Engineer: How does an antibody grip a site where a greasy phenylalanine sits beside exposed backbone and polar side chains that need hydrogen-bond partners? That is the problem on this thioredoxin from Bacillales.

Target: MKELQENELESIKDDVYLLYLYTPFCGTCQLAAKMLSVAEEMLPGVAFYKNNVNYSPVFAKAFQIESVPCFLLFKDGKLVEKGYAFRSVSYLYELIKQKTSETSSM

Starting antibody Fv: VH: QVQLVQSGAEVKKPGASVKVSCKAFGYTFTDYSIHWVRQAPGQGLEWVGWIDPLVGIPNYAQKFQGRVTMTRDTSISTAYMELSRLRSDDTAVYYCARDVTLDSALDIWGQGTMVTVSS VL: DIQMTQSPSSVSASVGDRVTIACRASESIRTALNWYQQRPGKAPQLLIYAASTLHSGVPSRFSGSGSGTDFTLTINSLQPEDFATYYCQQTSGDTMTFGGGTKLEIK

Modelled complex:
């Protein structure tokens, strides 16, 4: 996953992307990152980015980020999912497929 | 109220090991990382490492790699730090501290455990 | 590792004074910088995180500023309880590094 700076977070142009939010002293973040790396390989149509929230306090406040690890899923510039539960690779895969398909169909 | 309570002072000889406990009260223990920070007499603060109690995976400062072990017991909301092959320059107050993981800030500290290493 | 340099190492001041303490990082840490207060014989207490955000319950006479490599803690109108040692701390990488401390003494 490519690391983005706070000033890059508003200029993401991909049609579908996941933004993974973390901090460096977070063991559950380390596990989440591993799951997301596998999900990234399974979902070539979805761009995956990461951001260290210690560098992104304005963004974190704007999106009401209350905990890490956190993911934000965007489709066509719109937030379609904010989640704090990563569960499994299978869970993430199905959630991303569902949320990016459902929004397209409706 | 929210607090971290540490085990009592220890006097050890060079070459021995010490294990310090840190018990959490008033919050969900597994929601926050625990850091260990030491302070030699008259000196500044030195970071030793951290553990995430939910997953139990520790990370150590390079200086302590191979001599420190950090563990926890989630059933009693307690973190532990063990330092082996003690030297006189390990004499310090050892603090545990809670990390507000979102902010990477140590917001609650234990009272400290004095470890004295002398012959 | 990121080195943190505090200055001055000590300062004498009077109640009511304004005091400024500097902290410099060896490389850019953007705003990943915390400040702690330690009174004699006590554990450190968090004052400021993310360079400028006051921790809950910290009096408004404390303020933090800076980004990148240069940071400042300012104490306006010193009170008797403010005589302590102050530490900065970086949280930018996967290590924590503290500054050497600044001891604030009564004049």
């Amino acid at each position: 996953m490519k690391e983005l700076q706070e000033n890059e977070l508003e200029s993401i142009k991909d049609d579908v992307y996941l933004l993974y939010l973390y901090t460096p002293f977070c063991g559950t973040c380390q596990l989440a990152a591993k799951m997301l790396s596998v999900a990234e390989e399974m979902l070539p149509g979805v761009a995956f980015y990461k951001n260290n929230v210690n560098y992104s306090p304005v963004f974190a406040k704007a999106f009401q980020i209350e905990s890490v690890p956190c993911f934000l899923l965007f489709k066509d510039g719109k937030l379609v999912e904010k989640g704090y539960a990563f569960r499994s690779v299978s869970y993430l895969y199905e959630l991303i497929k569902q949320k990016t398909s459902e929004t397209s169909s409706m | 109220q929210v607090q971290l309570v540490q085990s009592g002072a220890e006097v050890k000889k060079p070459g021995a090991s010490v294990k310090v406990s840190c018990k959490a009260f008033g919050y969900t223990f597994t929601d926050y990382s625990i850091h260990w920070v030491r302070q030699a007499p008259g000196q500044g603060l030195e970071w030793v490492g951290w553990i995430d109690p939910l997953v139990g995976i520790p990370n150590y400062a390079q200086k302590f790699q191979g001599r420190v072990t950090m563990t926890r017991d989630t059933s009693i909301s307690t973190a532990y730090m063990e330092l082996s092959r003690l030297r006189s320059d390990d004499t310090a107050v050892y603090y545990c501290a809670r990390d507000v993981t979102l902010d990477s800030a140590l917001d609650i500290w234990g009272q400290g455990t004095m470890v004295t290493v002398s012959s | 590792d990121i080195q943190m340099t505090q200055s001055p190492s000590s300062v004498s001041a009077s109640v009511g004074d304004r005091v400024t303490i500097a902290c410099r990082a060896s490389e850019s840490i953007r705003t990943a910088l915390n400040w702690y207060q330690q009174r004699p014989g006590k554990a450190p207490q968090l004052l400021i995180y993310a360079a400028s955000t006051l921790h809950s319950g910290v009096p408004s006479r404390f303020s933090g500023s800076g980004s990148g490599t240069d940071f400042t803690l300012t104490i306006n109108s010193l009170q008797p309880e403010d005589f302590a040692t102050y530490y900065c701390q970086q949280t930018s990488g996967d290590t924590m590094t503290f500054g050497g401390g600044t001891k604030l003494e009564i004049k």

Analyst: All structures and binding outcomes here are computational estimates, and none has been measured. HC and LC mark the antibody's heavy and light chains, each numbered sequentially rather than by an antibody scheme.

At the start, target F25 rests against HC H35, HC W47, HC W50 and LC M96. CDR-H2 meets the target helix at G27, T28 and L31, CDR-H3 reaches target T23, I65 and E66, and the light chain covers target Q5, N54 and Y55. Each round is compared with the template, meaning the best design so far.

Engineer: HC L102, in CDR-H3, lies against target I65 and E66. What does HC L102Y do?

Analyst: It ranks lower. The tyrosine contacts target V53 and S67 and hydrogen-bonds to the backbone of E66 and S67, but leaves I65. HC T101 also loses target C26. The new bonds, even with added CDR-H2 contacts, apparently do not repay the lost nonpolar packing.

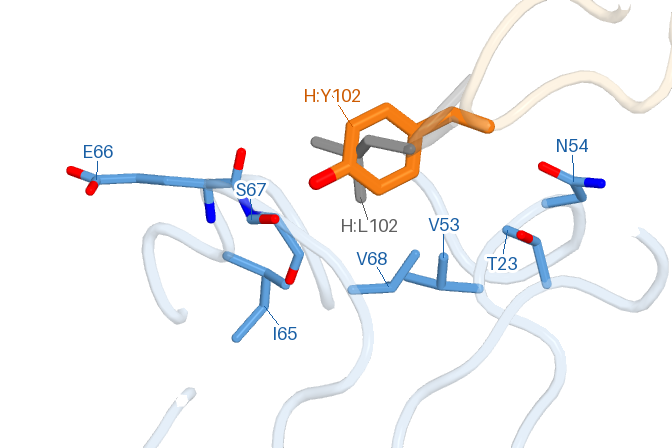
HC L102Y near target I65, E66 and S67, with the old side chain gray, the new one orange and target residues blue. These views use one predicted model apiece and draw its polar contacts as dashes; the discussion ignores those that don't recur across predictions.

Engineer: What about HC L54D + HC V55L + HC L102R + LC M96T? On the target, the original residues touch T28, G27 and L31, I65 and E66, and F25, respectively.

Analyst: Predicted binding is far weaker, with no reliable pose. Putting charged or polar groups at three hydrophobic contacts may be the cause, but no single mutation can be blamed.

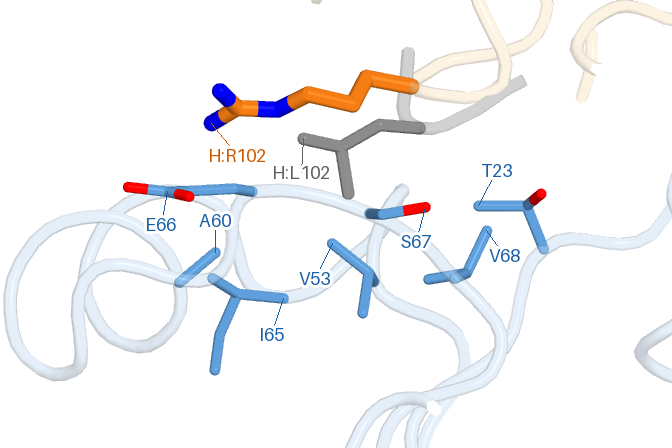
HC L102R, overlaid on the earlier design's pose, near target I65 and E66.

Engineer: Take HC T101N + LC S92M. The threonine touches target C26 and bonds through its backbone to T23, while the CDR-L3 serine packs against and hydrogen-bonds to target Y55.

Analyst: The pair underperforms in silico. HC N101 keeps the T23 bond and adds one to the target V68 backbone, but leaves C26. LC M92 stays against Y55, trading that hydrogen bond for a backbone bond to target N52. Either lost contact could matter.

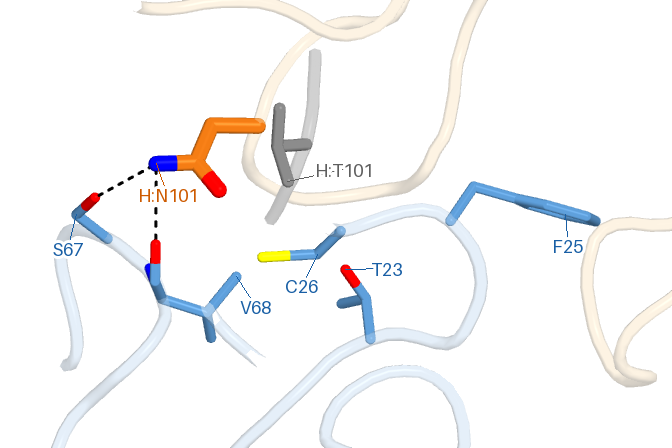
HC T101N beside target T23, C26 and V68.

Engineer: And HC H35L + HC V55H + LC T91Q + LC G93V? HC H35 meets target F25, and HC V55 meets G27 and L31. The LC T91 backbone bonds to target N54, and LC G93 grazes P24 and F25.

Analyst: That is a large predicted loss, and the complex is too uncertain to read contacts from. Reshaping the F25 pocket or crowding CDR-L3 could be responsible.

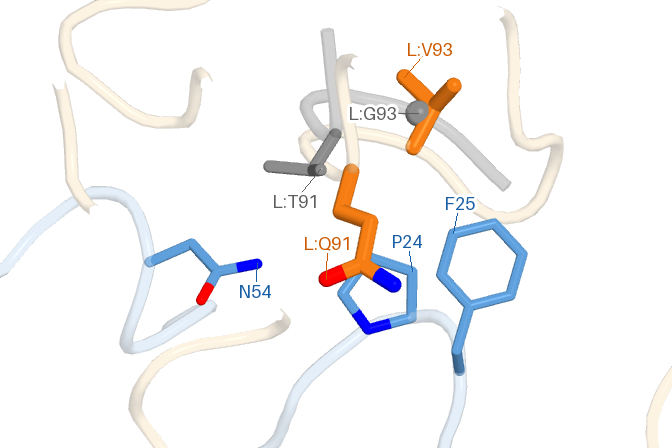
LC T91Q + LC G93V near target P24, F25 and N54.

Engineer: HC D52, in CDR-H2, sits against target G27 and hydrogen-bonds to the backbone of G27 and T28. How does HC D52E fare?

Analyst: It ranks far lower, with no dependable pose. Glutamate keeps the charge and adds just one methylene, so reach probably matters. Backbone NH groups at the start of a helix suit a carboxylate, provided it sits at the proper distance.

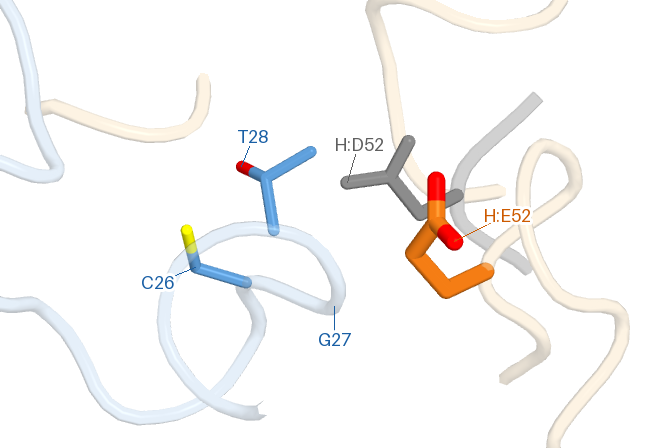
HC D52E next to target C26, G27 and T28.

Engineer: HC W50 spans target F25, C26 and G27, and HC V55 touches G27 and L31. What comes of HC W50K + HC V55Y?

Analyst: Predicted binding is much weaker, and no trustworthy arrangement emerges. A thin, charged lysine is probably a poor substitute for the broad indole, though the bulky tyrosine may also interfere.

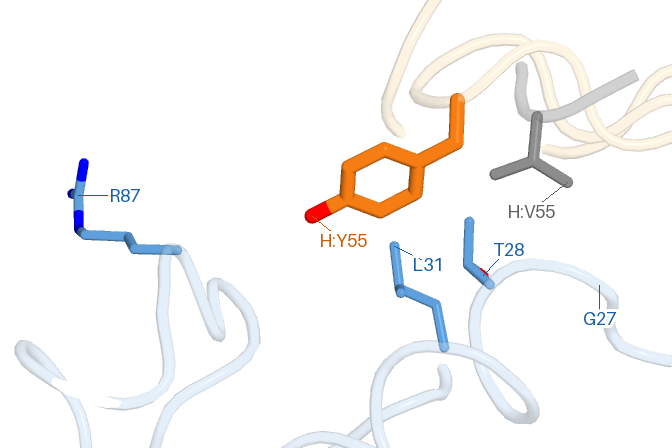
HC V55Y near target G27, T28, L31 and R87.

Engineer: Consider HC D52S + LC T95W. The aspartate holds the target backbone at G27 and T28, and the CDR-L3 threonine only brushes target F25.

Analyst: This round ranks lower. HC S52 hardly reaches G27, and LC W95 is still only marginally in contact with F25. The missing backbone bonds are the likelier cause, although the pair does not isolate them.

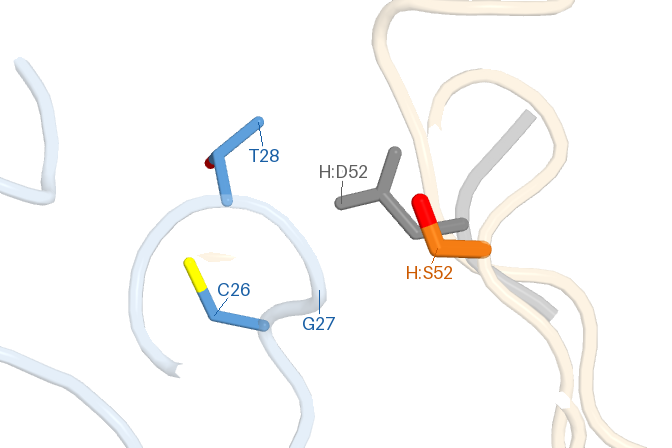
HC D52S alongside target C26, G27 and T28.

Engineer: What about HC T101L + LC T91V? Their backbones bond to target T23 and N54, respectively, and HC T101 also touches C26.

Analyst: The pair outperforms the start in silico and becomes the template. All those contacts persist, HC S104 gains target F25, and HC W50 loses G27. Since the bonds use the antibody's backbone, the threonine hydroxyls may be dispensable and nonpolar side chains more comfortable here. Neither mutation earns the credit alone.

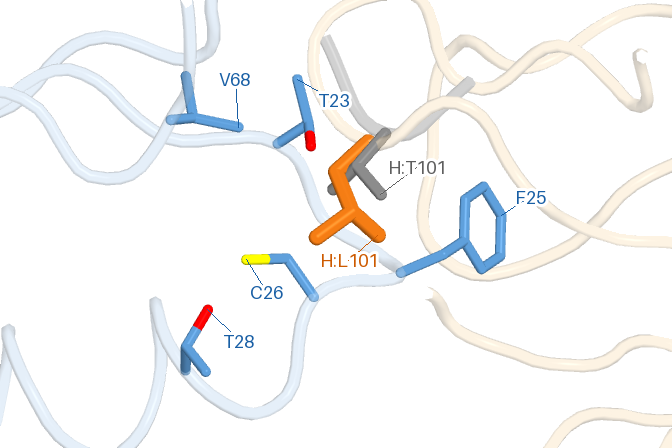
HC T101L among target T23, F25, C26 and V68.

Engineer: Now take HC V55N + HC D103T + LC I29S + LC A50N. The valine lies against target G27 and L31. The others, in CDR-H3, CDR-L1 and CDR-L2, skim target N54, Y55 and P57, respectively.

Analyst: Predicted binding is stronger, so all four join the template. HC N55 keeps the valine's packing and hydrogen-bonds to target T28, while the HC T103 backbone bonds to N54. Both light-chain replacements stay peripheral.

HC D52 also adds a bond to T28, and HC W50 and HC I57 pick up G27. LC V91 loses N54, however, and LC S92 loses Y55. A closer fit around the helix may outweigh those losses.

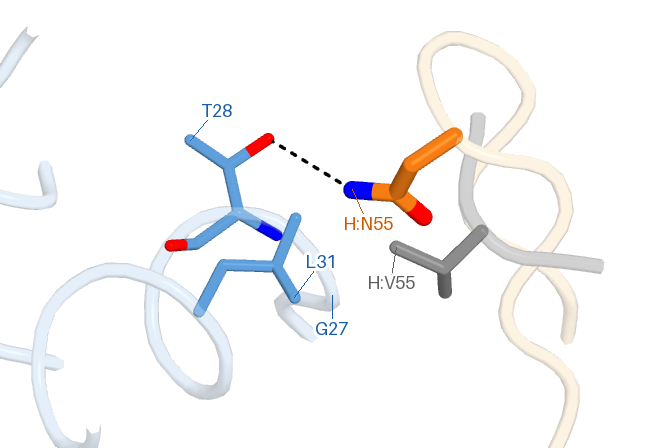
HC V55N beside target G27, T28 and L31.

Engineer: HC L101 touches target C26 and bonds to T23, while LC D94 lies at the fringe of P24 and F25. What does HC L101H + LC D94F give?

Analyst: A large predicted loss. The histidine keeps both contacts and bonds to the target F25 backbone, and the phenylalanine meets P24. Yet HC D52 and HC N55 each lose a bond to T28, and HC N55 leaves G27. The new rings may shift CDR-H2 on the helix.

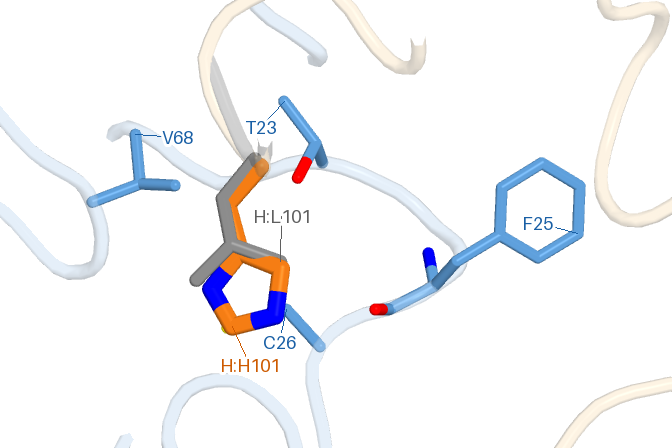
HC L101H near target T23, F25 and C26.

Engineer: LC R30, in CDR-L1, hydrogen-bonds to target Q5 and leans on Y55. How about LC R30I?

Analyst: It ranks far lower, leaving no reliable pose. Isoleucine lacks both arginine's reach and its side-chain hydrogen-bond donors, which suggests that this contact helps anchor the light chain.

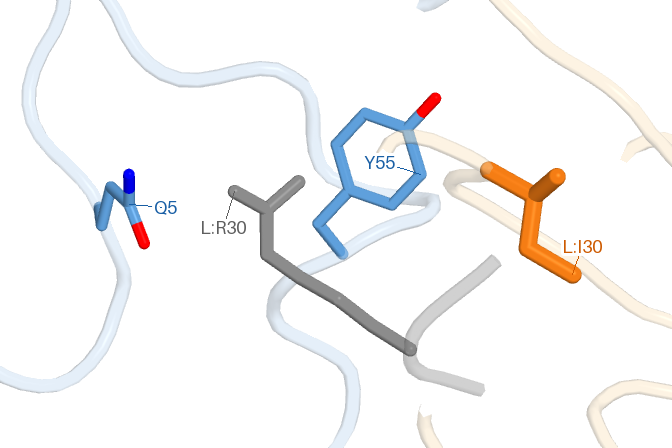
LC R30I, superimposed on the earlier design's pose, with target Q5 and Y55.

Engineer: And HC D52S + HC N59L? The aspartate bonds to target G27 and T28, whereas the asparagine, also in CDR-H2, has no consistent target contact.

Analyst: Predicted binding is weaker. HC S52 merely grazes G27, and HC L59 finds no steady partner. HC W50 loses G27, and HC N55 exchanges G27 and T28 for target Q30, although HC L54 gains T28. Again, the aspartate seems to organize this loop.

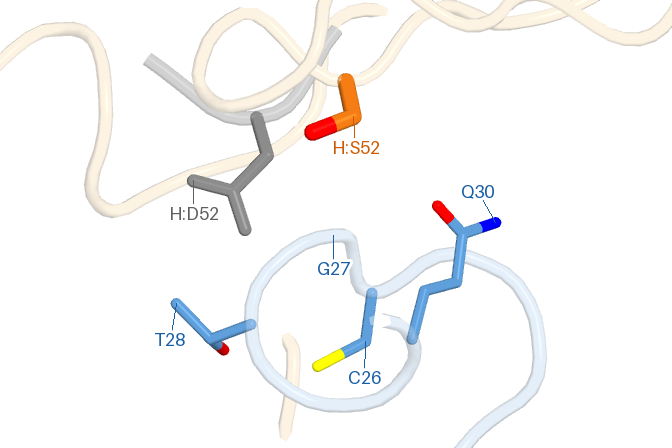
HC D52S with target G27, T28 and Q30.

Engineer: In this template, the LC G93 backbone bonds to target Y55. What happens with LC G93D?

Analyst: It underperforms in silico. The aspartate bonds to target N52 instead, while HC D52 loses bonds to G27 and T28 and HC N55 leaves G27. A side chain here may tilt the antibody enough to disturb the other chain.

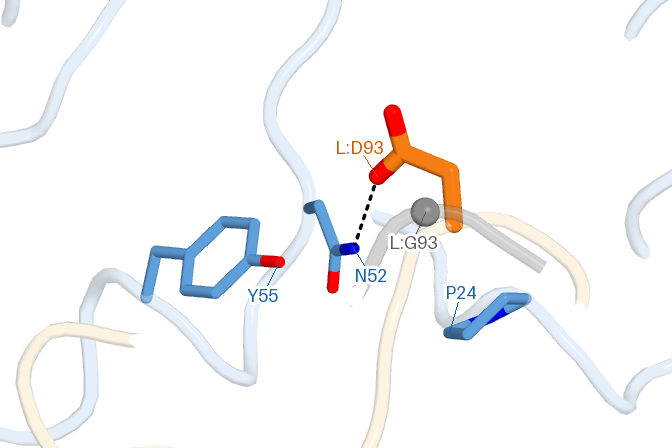
LC G93D near target P24, N52 and Y55.

Engineer: HC P58, in CDR-H2, makes no lasting contact with the target. What does HC P58T do?

Analyst: It ranks higher and enters the template. Threonine has no steady target contact either, so contacts do not explain the predicted gain. Removing proline's backbone constraint might let the loop settle.

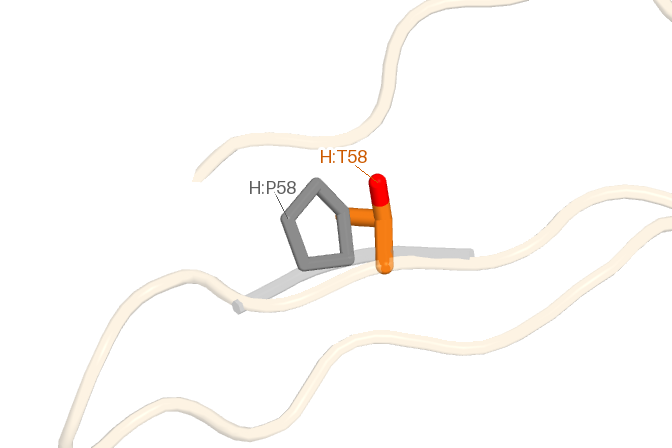
HC P58T, with no target residue close enough to draw.

Engineer: HC L102 still rests on target I65 and E66. What about HC L102M?

Analyst: Predicted binding is essentially unchanged, so leucine stays. Methionine keeps both contacts, adds target V53 and S67, and bonds through its backbone to N54. The cost of ordering a more flexible side chain may cancel those additions.

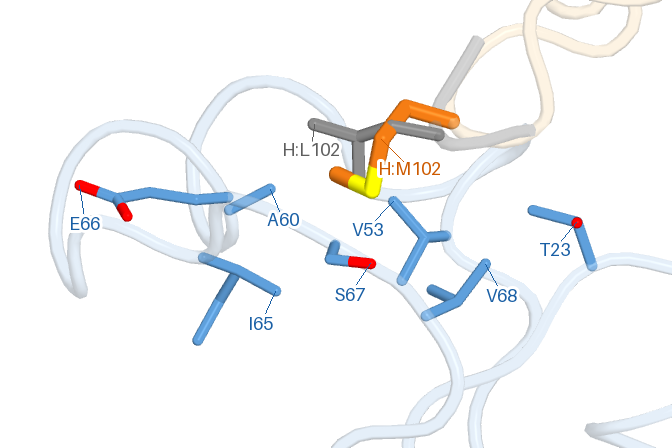
HC L102M among target V53, I65, E66 and S67.

Engineer: HC I57, in CDR-H2, covers target G27 and L31. How does HC I57Q fare?

Analyst: It ranks far lower. Glutamine keeps G27 but moves from L31 to Q30. HC N55 gains a bond to the G27 backbone while losing T28 and L31, and HC W50 loses G27. Target L31 probably needs a hydrophobic neighbor here.

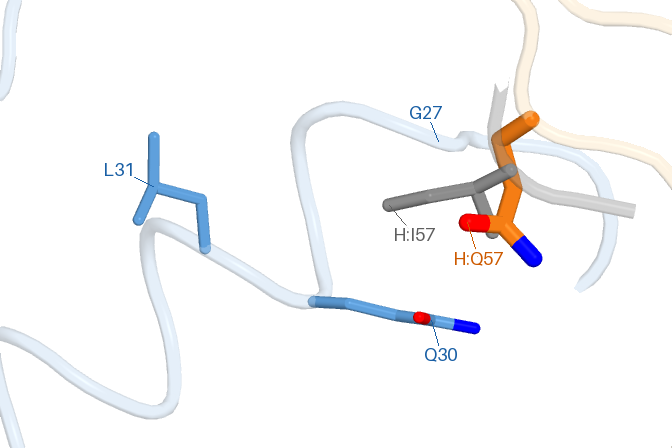
HC I57Q beside target G27, Q30 and L31.

Engineer: Which design is best overall?

Analyst: The one carrying HC V55N + HC P58T + HC T101L + HC D103T + LC I29S + LC A50N + LC T91V. It ranks far higher than the start, and its interface is predicted with confidence.

Final design: VH: QVQLVQSGAEVKKPGASVKVSCKAFGYTFTDYSIHWVRQAPGQGLEWVGWIDPLNGITNYAQKFQGRVTMTRDTSISTAYMELSRLRSDDTAVYYCARDVLLTSALDIWGQGTMVTVSS VL: DIQMTQSPSSVSASVGDRVTIACRASESSRTALNWYQQRPGKAPQLLIYNASTLHSGVPSRFSGSGSGTDFTLTINSLQPEDFATYYCQQVSGDTMTFGGGTKLEIK

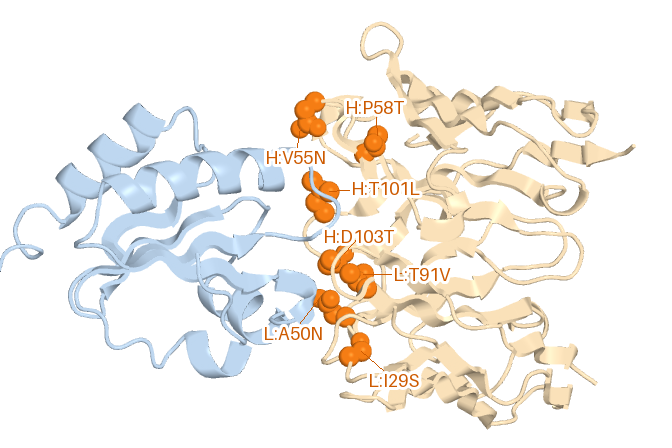
The whole final complex, with the target pale blue, the antibody pale orange and side chains that differ from the start as orange spheres.

Engineer: So what does this target want from a binder?

Analyst: The predictions favor an aromatic and nonpolar pocket for target F25, built around HC H35, HC W47, HC W50 and LC M96. At the helix, they favor the short carboxylate of HC D52 against the G27 and T28 backbone, and hydrophobic HC I57 against L31. They also favor leucine or methionine at HC 102 against target I65, and LC R30 reaching Q5 and Y55.

Threonine is preferred over proline at HC 58. HC N55, HC L101, HC T103 and LC V91 look suitable too, though only on evidence from combined mutations.

The predictions disfavor lengthening or removing the HC D52 carboxylate, glutamine at HC 57, tyrosine at HC 102, isoleucine at LC 30, aspartate at LC 93, and new contacts that come at the expense of CDR-H2's hold on the helix.